Student: What are we starting from, and how does it sit?

The target, a Rieske domain-containing protein from Bacillaceae: MPVQAVKINLGKVRDFTKGTGTKVDLLKLSIAVFRLSDGTFRAIHNRCPRGEELVNGVVLKEYLFCEYHDCEIHLSNGKVEAGNEVVETFLVEVDKGFVYLTLE

The starting nanobody: QWQLVESGGGLVQAGGSLRLSCTASGFTISDYFMGWYRQTAGNEREWVAFIAPDGGTLYADSVKGRFTISRDNAKNTVYLQMNSLKPEDTAVYYCAARGYTINGRGLGTDYWGQGTPVTVSS

Predicted starting complex, target first:
């Protein structure tokens, strides 16, 4: 049922540097939130299938390149280029200058 | 010093209702995810419900439509209204205040209550 969701205010848009990731830890989740060069946001589970943190990876356009491995992850859908694996994505939205992360 | 104190547990027949309360002292609940967990012997604690700082609620599938979480920030208290109780709801219910962090900054300390037992008889 899509009617059950919570939004978490992550702060002001201007506090998120383009091309970088921000680590959000809550409950049992670790989420990497990226601001792309076009100013839009993406959020993924902060672990690749090999267990490495993703938040410090290199962001180019809509792709994330893993810091320690030759992995490439599409930030809009979580698909890992070199395999069939998918990293979970999360809805992140901007409203009135603030960034919100949605959990369902 | 800080604490969460649960109350309202007890014995109830299947189909009945109970209202659990959890009052915080030593800190203010308004900025936390307030939640209820439950635990049966030999098992890990199971998440039941959350209420976020902005008032949004989330429920485990097993309790949706039967349980309602709410908070009264003026009383520093969170509630769990449990309706249509089933024997499988029998557990010790724990109140929790849980924060979140952004790049390691924020409310990083979790608080847990002592638990209040609930027994649902058939």
């Amino acid at each position: 049922m899509p009617v059950q969701a919570v939004k978490i205010n992550l702060g002001k848009v201007r506090d998120f540097t383009k091309g970088t990731g921000t680590k959000v830890d809550l409950l049992k989740l670790s989420i990497a939130v990226f601001r792309l060069s076009d100013g839009t946001f993406r959020a993924i589970h902060n672990r690749c299938p090999r267990g490495e943190e993703l938040v410090n990876g290199v962001v180019l356009k809509e792709y994330l390149f893993c810091e320690y491995h030759d992995c490439e992850i599409h930030l809009s859908n979580g698909k890992v280029e070199a395999g069939n694996e998918v990293v979970e994505t999360f809805l992140v939205e901007v409203d009135k200058g603030f960034v919100y992360l949605t959990l369902e | 010093q800080w604490q969460l104190v649960e109350s309202g547990g007890g014995l109830v027949q299947a189909g009945g209702s109970l209202r659990l309360s959890c009052t915080a002292s030593g800190f203010t609940i308004s900025d936390y995810f307030m939640g209820w967990y439950r635990q049966t012997a030999g098992n890990e604690r199971e998440w039941v419900a959350f209420i976020a700082p902005d008032g949004g609620t989330l429920y485990a599938d097993s309790v949706k439509g039967r349980f309602t979480i709410s908070r009264d920030n003026a009383k520093n208290t969170v509630y769990l209204q449990m309706n249509s109780l089933k024997p499988e709801d029998t557990a010790v219910y724990y109140c929790a205040a849980r924060g979140y962090t952004i790049n390691g900054r924020g409310l990083g300390t979790d608080y847990w209550g002592q638990g209040t037992p609930v027994t649902v008889s058939s």

Tutor: All structures and outcomes here are computed from a model's assessment of the interface, not measured. Numbering runs sequentially along each chain.

The binder's CDR3 lies along a target strand, with T101 and N103 making backbone hydrogen bonds to target D25 and K23. Binder F33, F50, R98 and Y100 cover a hydrophobic patch formed by target I8, L26 and L27. In CDR2, L58 rests against target Q4, A5, V6 and E104.

Student: The first trial is L58→R + G99→S. Binder L58 has those contacts, while G99 grazes target L26 and L27. What happens?

Tutor: Predicted binding is greatly reduced, and no reliable pose emerges. Arginine may suit the partly nonpolar site poorly, or serine may crowd the loop.

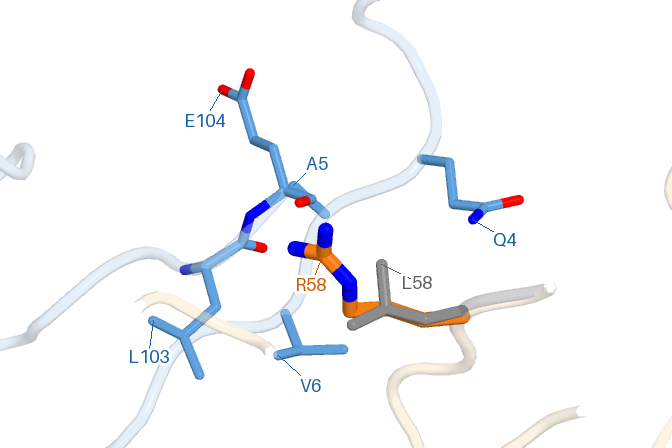
L58→R laid onto the earlier pose near target Q4, V6 and E104, with the old side chain gray, the new orange and target residues blue. The close-ups each come from a single predicted structure, whose polar contacts are dashed; the text goes by what most predictions agree on, which may be fewer bonds.

Student: And F33→Q + R98→K? F33 touches target I8 and L26, and R98 touches target L27.

Tutor: The modelled interface deteriorates sharply, leaving the binder's placement uncertain. Lysine resembles arginine, so losing the aromatic cover over the patch is the likelier cause.

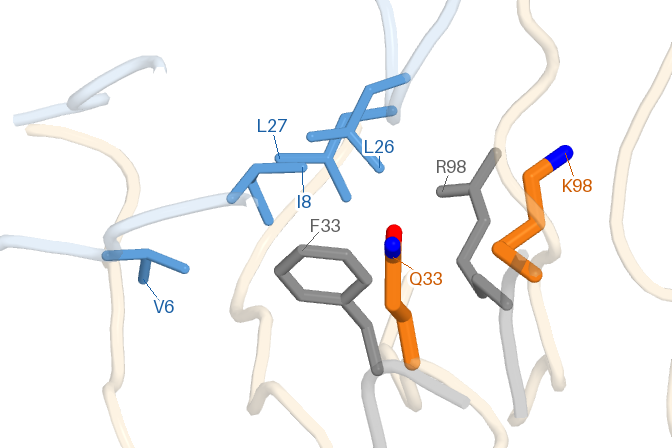
F33→Q + R98→K with target V6, I8, L26 and L27.

Student: What about Y59→H + R98→Y? Y59 lies against target Q4 and hydrogen-bonds to it through its own backbone.

Tutor: This underperforms in silico. Y98 still meets target L27, but H59 has no stable contact, which may account for the loss.

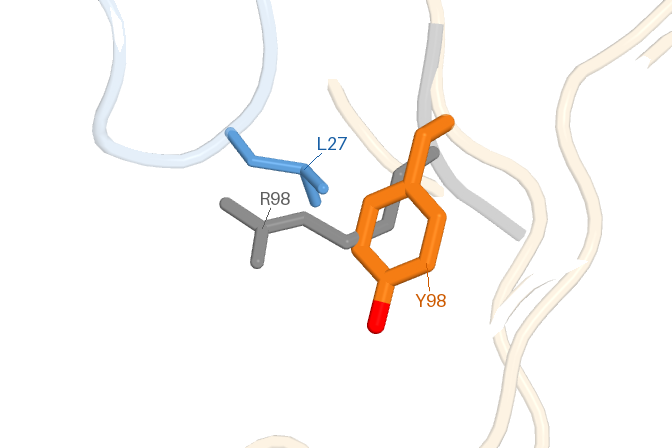
R98→Y beside target L27.

Student: L58→F + T101→S changes the leucine by target V6 and the threonine paired with target D25. How does it fare?

Tutor: Predicted binding is much reduced, with no dependable pose. A rigid ring may not fit where leucine did, and serine favors a strand shape less than threonine does.

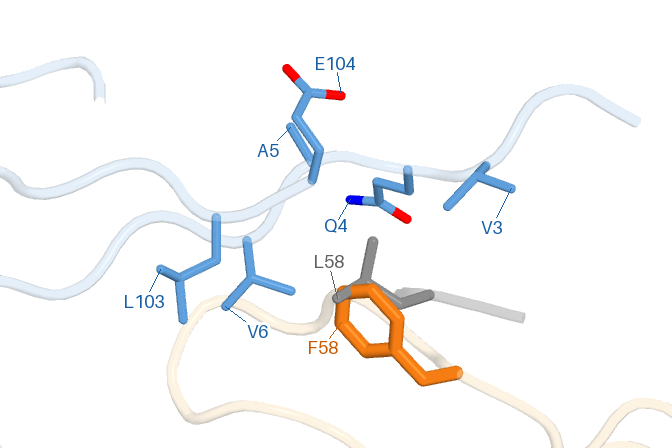
L58→F among target V3, Q4, A5, V6, L103 and E104.

Student: And S30→D + R98→E? S30, in CDR1, has no lasting contact, while R98 leans on target L27.

Tutor: Predicted binding is essentially unchanged, so the start remains the reference, our best design so far. E98 keeps that contact, and binder L58 gains target L103. Tolerating a charge reversal suggests that position 98 needs no positive charge.

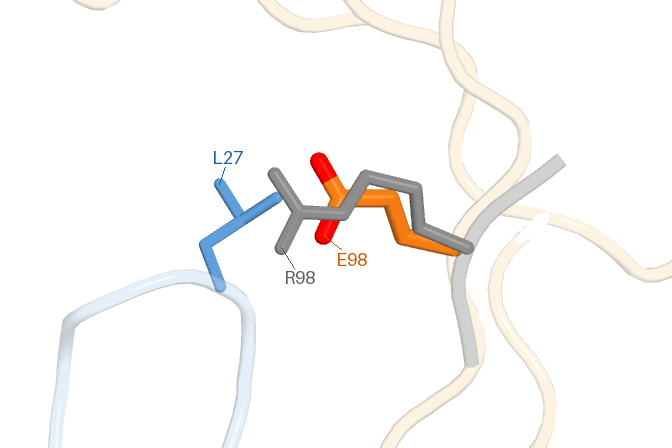
R98→E beside target L27.

Student: What of Y59→N + T101→V, at the residues bonded to target Q4 and D25?

Tutor: It underperforms badly in silico and cannot be placed reliably. Both bonds use the binder's backbone, so the new side chains may act through local shape or lost packing.

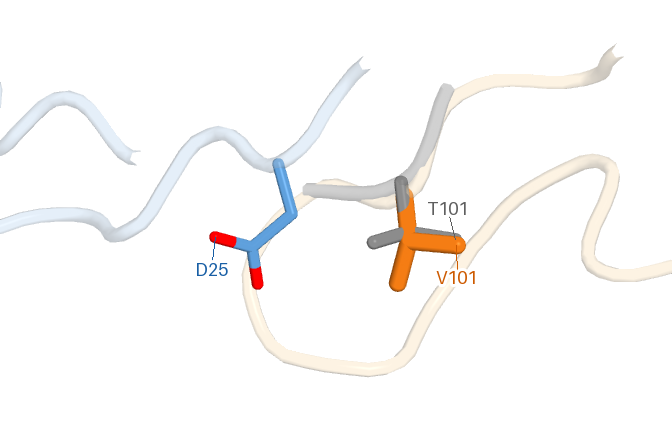
T101→V beside target D25.

Student: Next is Y100→V + T101→S. Y100 covers target I8 and L26, beside the T101 bond to target D25.

Tutor: The modelled interface deteriorates, although these contacts all persist. Valine may cover the patch less fully, or serine may loosen the strand.

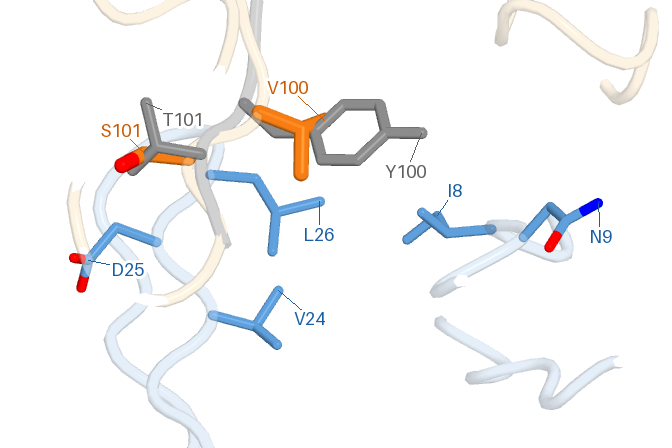
Y100→V + T101→S with target I8, D25 and L26.

Student: And D54→G + R98→Q? D54, in CDR2, brushes target K7, and R98 sits on target L27.

Tutor: Predicted binding is improved, and this becomes the reference. G54 makes no stable contact, while Q98 stays on target L27. Glycine might ease the CDR2 turn, or neutral glutamine might suit its nonpolar neighbor, but the contacts don't explain the gain.

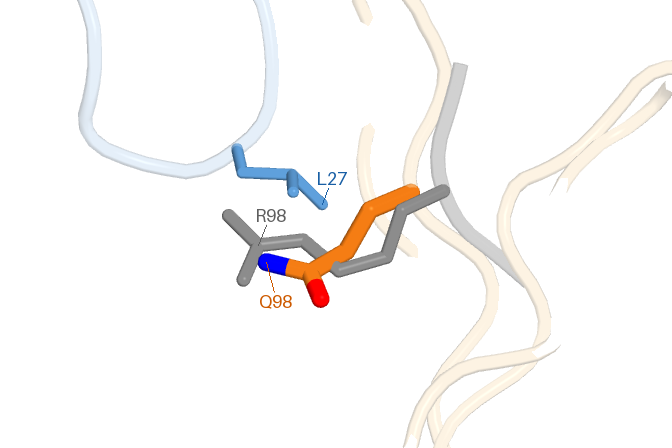
R98→Q beside target L27.

Student: What about T57→I + Y59→F? T57 skims target Q4, A5 and V6, and Y59 both touches and bonds to target Q4.

Tutor: The pair outperforms the reference in silico and is carried forward too. I57 lightly touches target Q4 and V6, and F59 retains the backbone bond without the packing. Both edits reduce polarity around binder L58, which may help, though no added contact accounts for it.

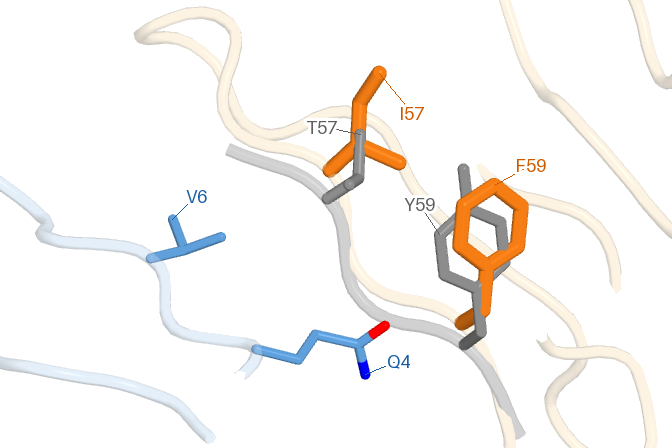
T57→I + Y59→F with target Q4 and V6.

Student: Then F59→W + Y100→P, where F59 bonds to target Q4 and Y100 covers target I8 and L26?

Tutor: The modelled interface deteriorates greatly, and the pose shifts. P100 keeps both contacts, but W59 and L58 lose target Q4. Binder F33 trades target L27 and L103 for V6, and binder W47 reaches target L27. Tryptophan's bulk or proline's constrained backbone could drive the movement.

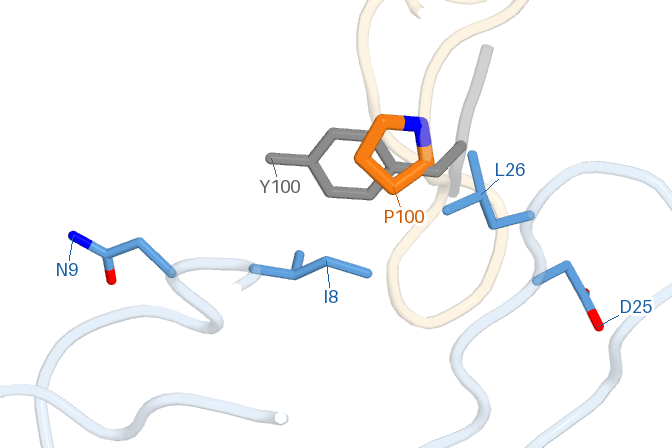
Y100→P with target I8, N9, D25 and L26.

Student: How about G99→D + Y100→W? G99 now grazes target D25, L26 and L27, next to Y100 on the patch.

Tutor: Predicted binding is sharply reduced, without a trustworthy pose. Aspartate could crowd the loop or repel target D25, and tryptophan may be too large.

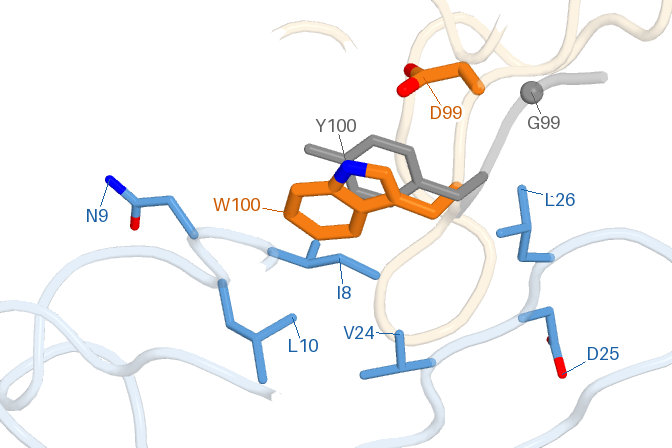
G99→D + Y100→W with target I8, L10, D25 and L26.

Student: And F50→Y + G99→F? F50, in CDR2, rests on target L27, which G99 also skims.

Tutor: This underperforms heavily in silico, and its pose is unresolved. The hydroxyl may be unwelcome against leucine, and position 99 may lack room for a side chain.

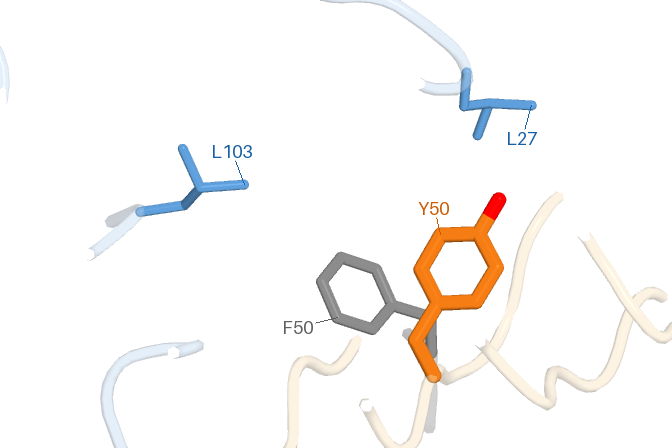
F50→Y with target L27 and L103.

Student: F50→L + Y100→S replaces the rings on target L27, I8 and L26. What follows?

Tutor: A large reduction in predicted binding, with no clear placement. The smaller side chains probably leave the hydrophobic patch poorly covered.

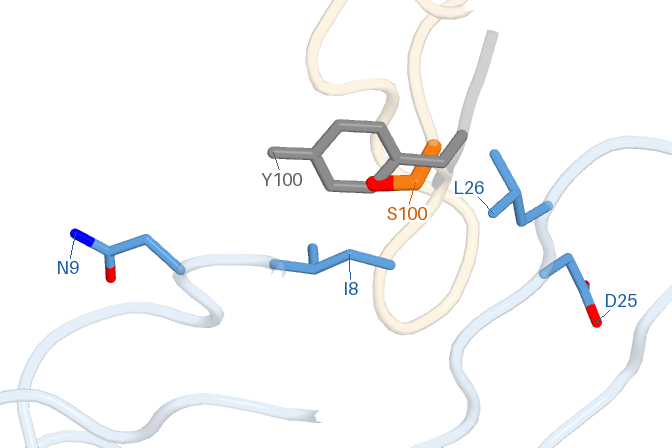
Y100→S with target I8, N9, D25 and L26.

Student: What about L58→N + F59→N? L58 contacts target Q4, A5, V6, L103 and E104, and F59 bonds to target Q4.

Tutor: The modelled interface deteriorates severely. N58 only brushes target V6 and E104, and N59 loses its hold. Short, polar asparagine seems unable to replace leucine's packing.

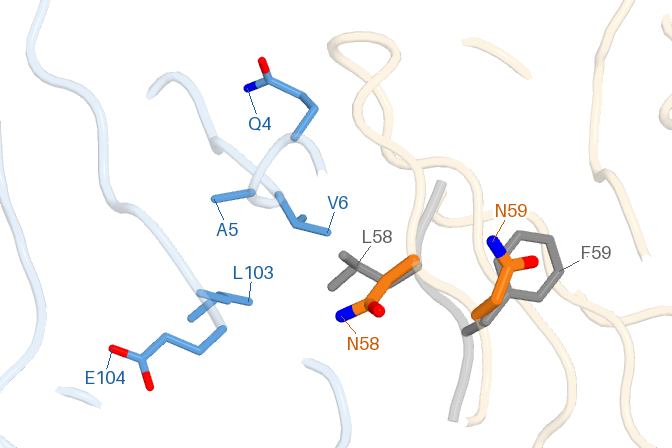
L58→N + F59→N with target Q4, A5, V6, L103 and E104.

Student: And Y100→F + I102→H? Y100 lies on target I8 and L26, and I102 on target L10.

Tutor: Predicted binding is greatly reduced, and no convincing pose forms. Polar histidine may be a poor partner for leucine, although the missing tyrosine hydroxyl could matter too.

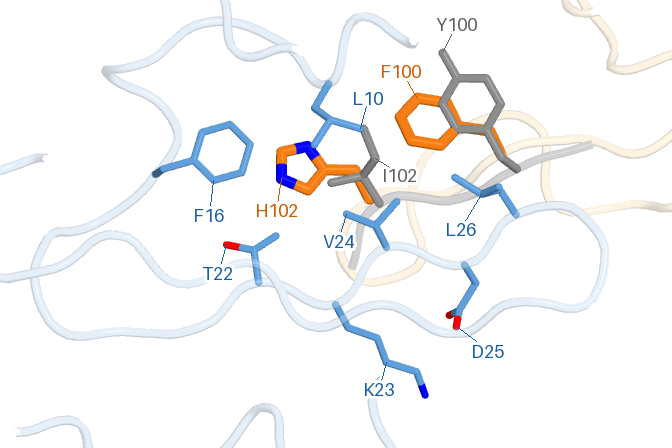
Y100→F + I102→H with target L10, F16, V24 and L26.

Student: How does F59→Y + T101→S do, at the backbone links to target Q4 and D25?

Tutor: It underperforms in silico. Both bonds survive, so the contacts don't explain it. Every trial with serine at 101 loses ground, hinting at a looser strand, but that edit never appears alone.

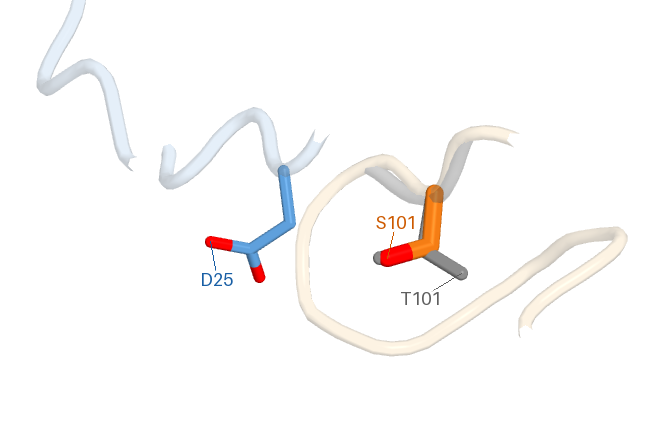
T101→S beside target D25.

Student: And L58→Q + F59→N, again at the leucine by target V6 and its neighbor bonded to target Q4?

Tutor: Predicted binding is reduced. Q58 touches target Q4 and V6 and hydrogen-bonds to the Q4 backbone. N59 only grazes target Q4, and binder F33 loses target L26. The drop is milder than with L58→N + F59→N, perhaps because glutamine reaches farther than asparagine.

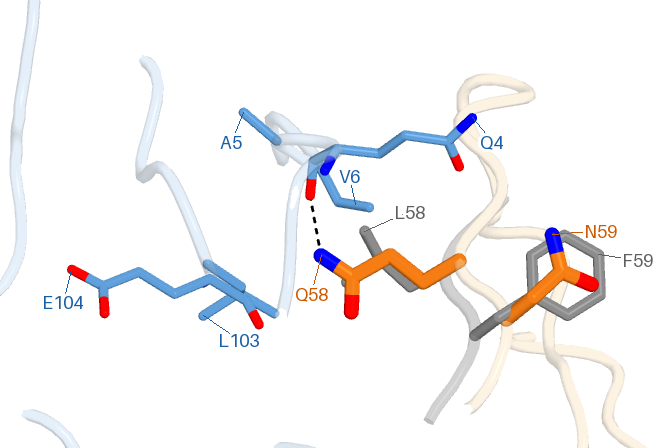
L58→Q + F59→N with target Q4, A5, V6, L103 and E104.

Student: Which design comes out best?

Tutor: The one carrying D54→G + T57→I + Y59→F + R98→Q. It far outperforms the start in silico, and its interface is modelled with moderate confidence.

Its sequence: QWQLVESGGGLVQAGGSLRLSCTASGFTISDYFMGWYRQTAGNEREWVAFIAPGGGILFADSVKGRFTISRDNAKNTVYLQMNSLKPEDTAVYYCAAQGYTINGRGLGTDYWGQGTPVTVSS

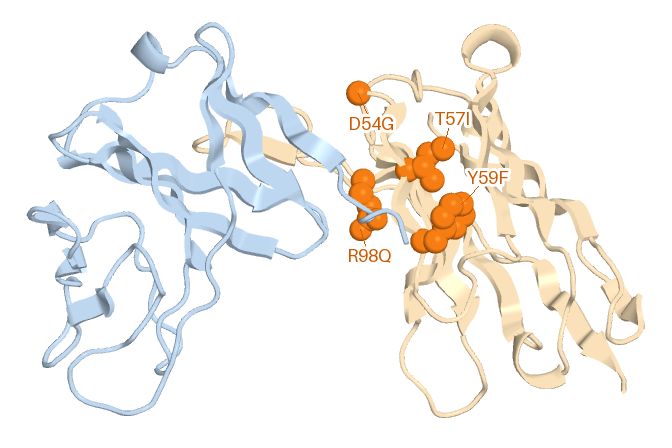
The final complex, with the target pale blue, the binder pale orange and side chains that differ from the start as orange spheres.

Student: So what does this target want from a binder?

Tutor: The predictions favor hydrophobic cover beside a paired strand. That means aromatic F33, F50 and Y100 over target I8, L26 and L27, with aliphatic L58 by target V6 and I102 on target L10. Backbone bonds run from binder F59, T101 and N103 to target Q4, D25 and K23.

The predicted gains come from edits around that core, G54 with Q98 and I57 with F59. Because edits come in pairs, individual preferences remain inferences. The predictions favor keeping G99 and T101, and avoiding polar or bulky replacements for L58, histidine, asparagine or tryptophan at 59, and changes to the rings covering the patch.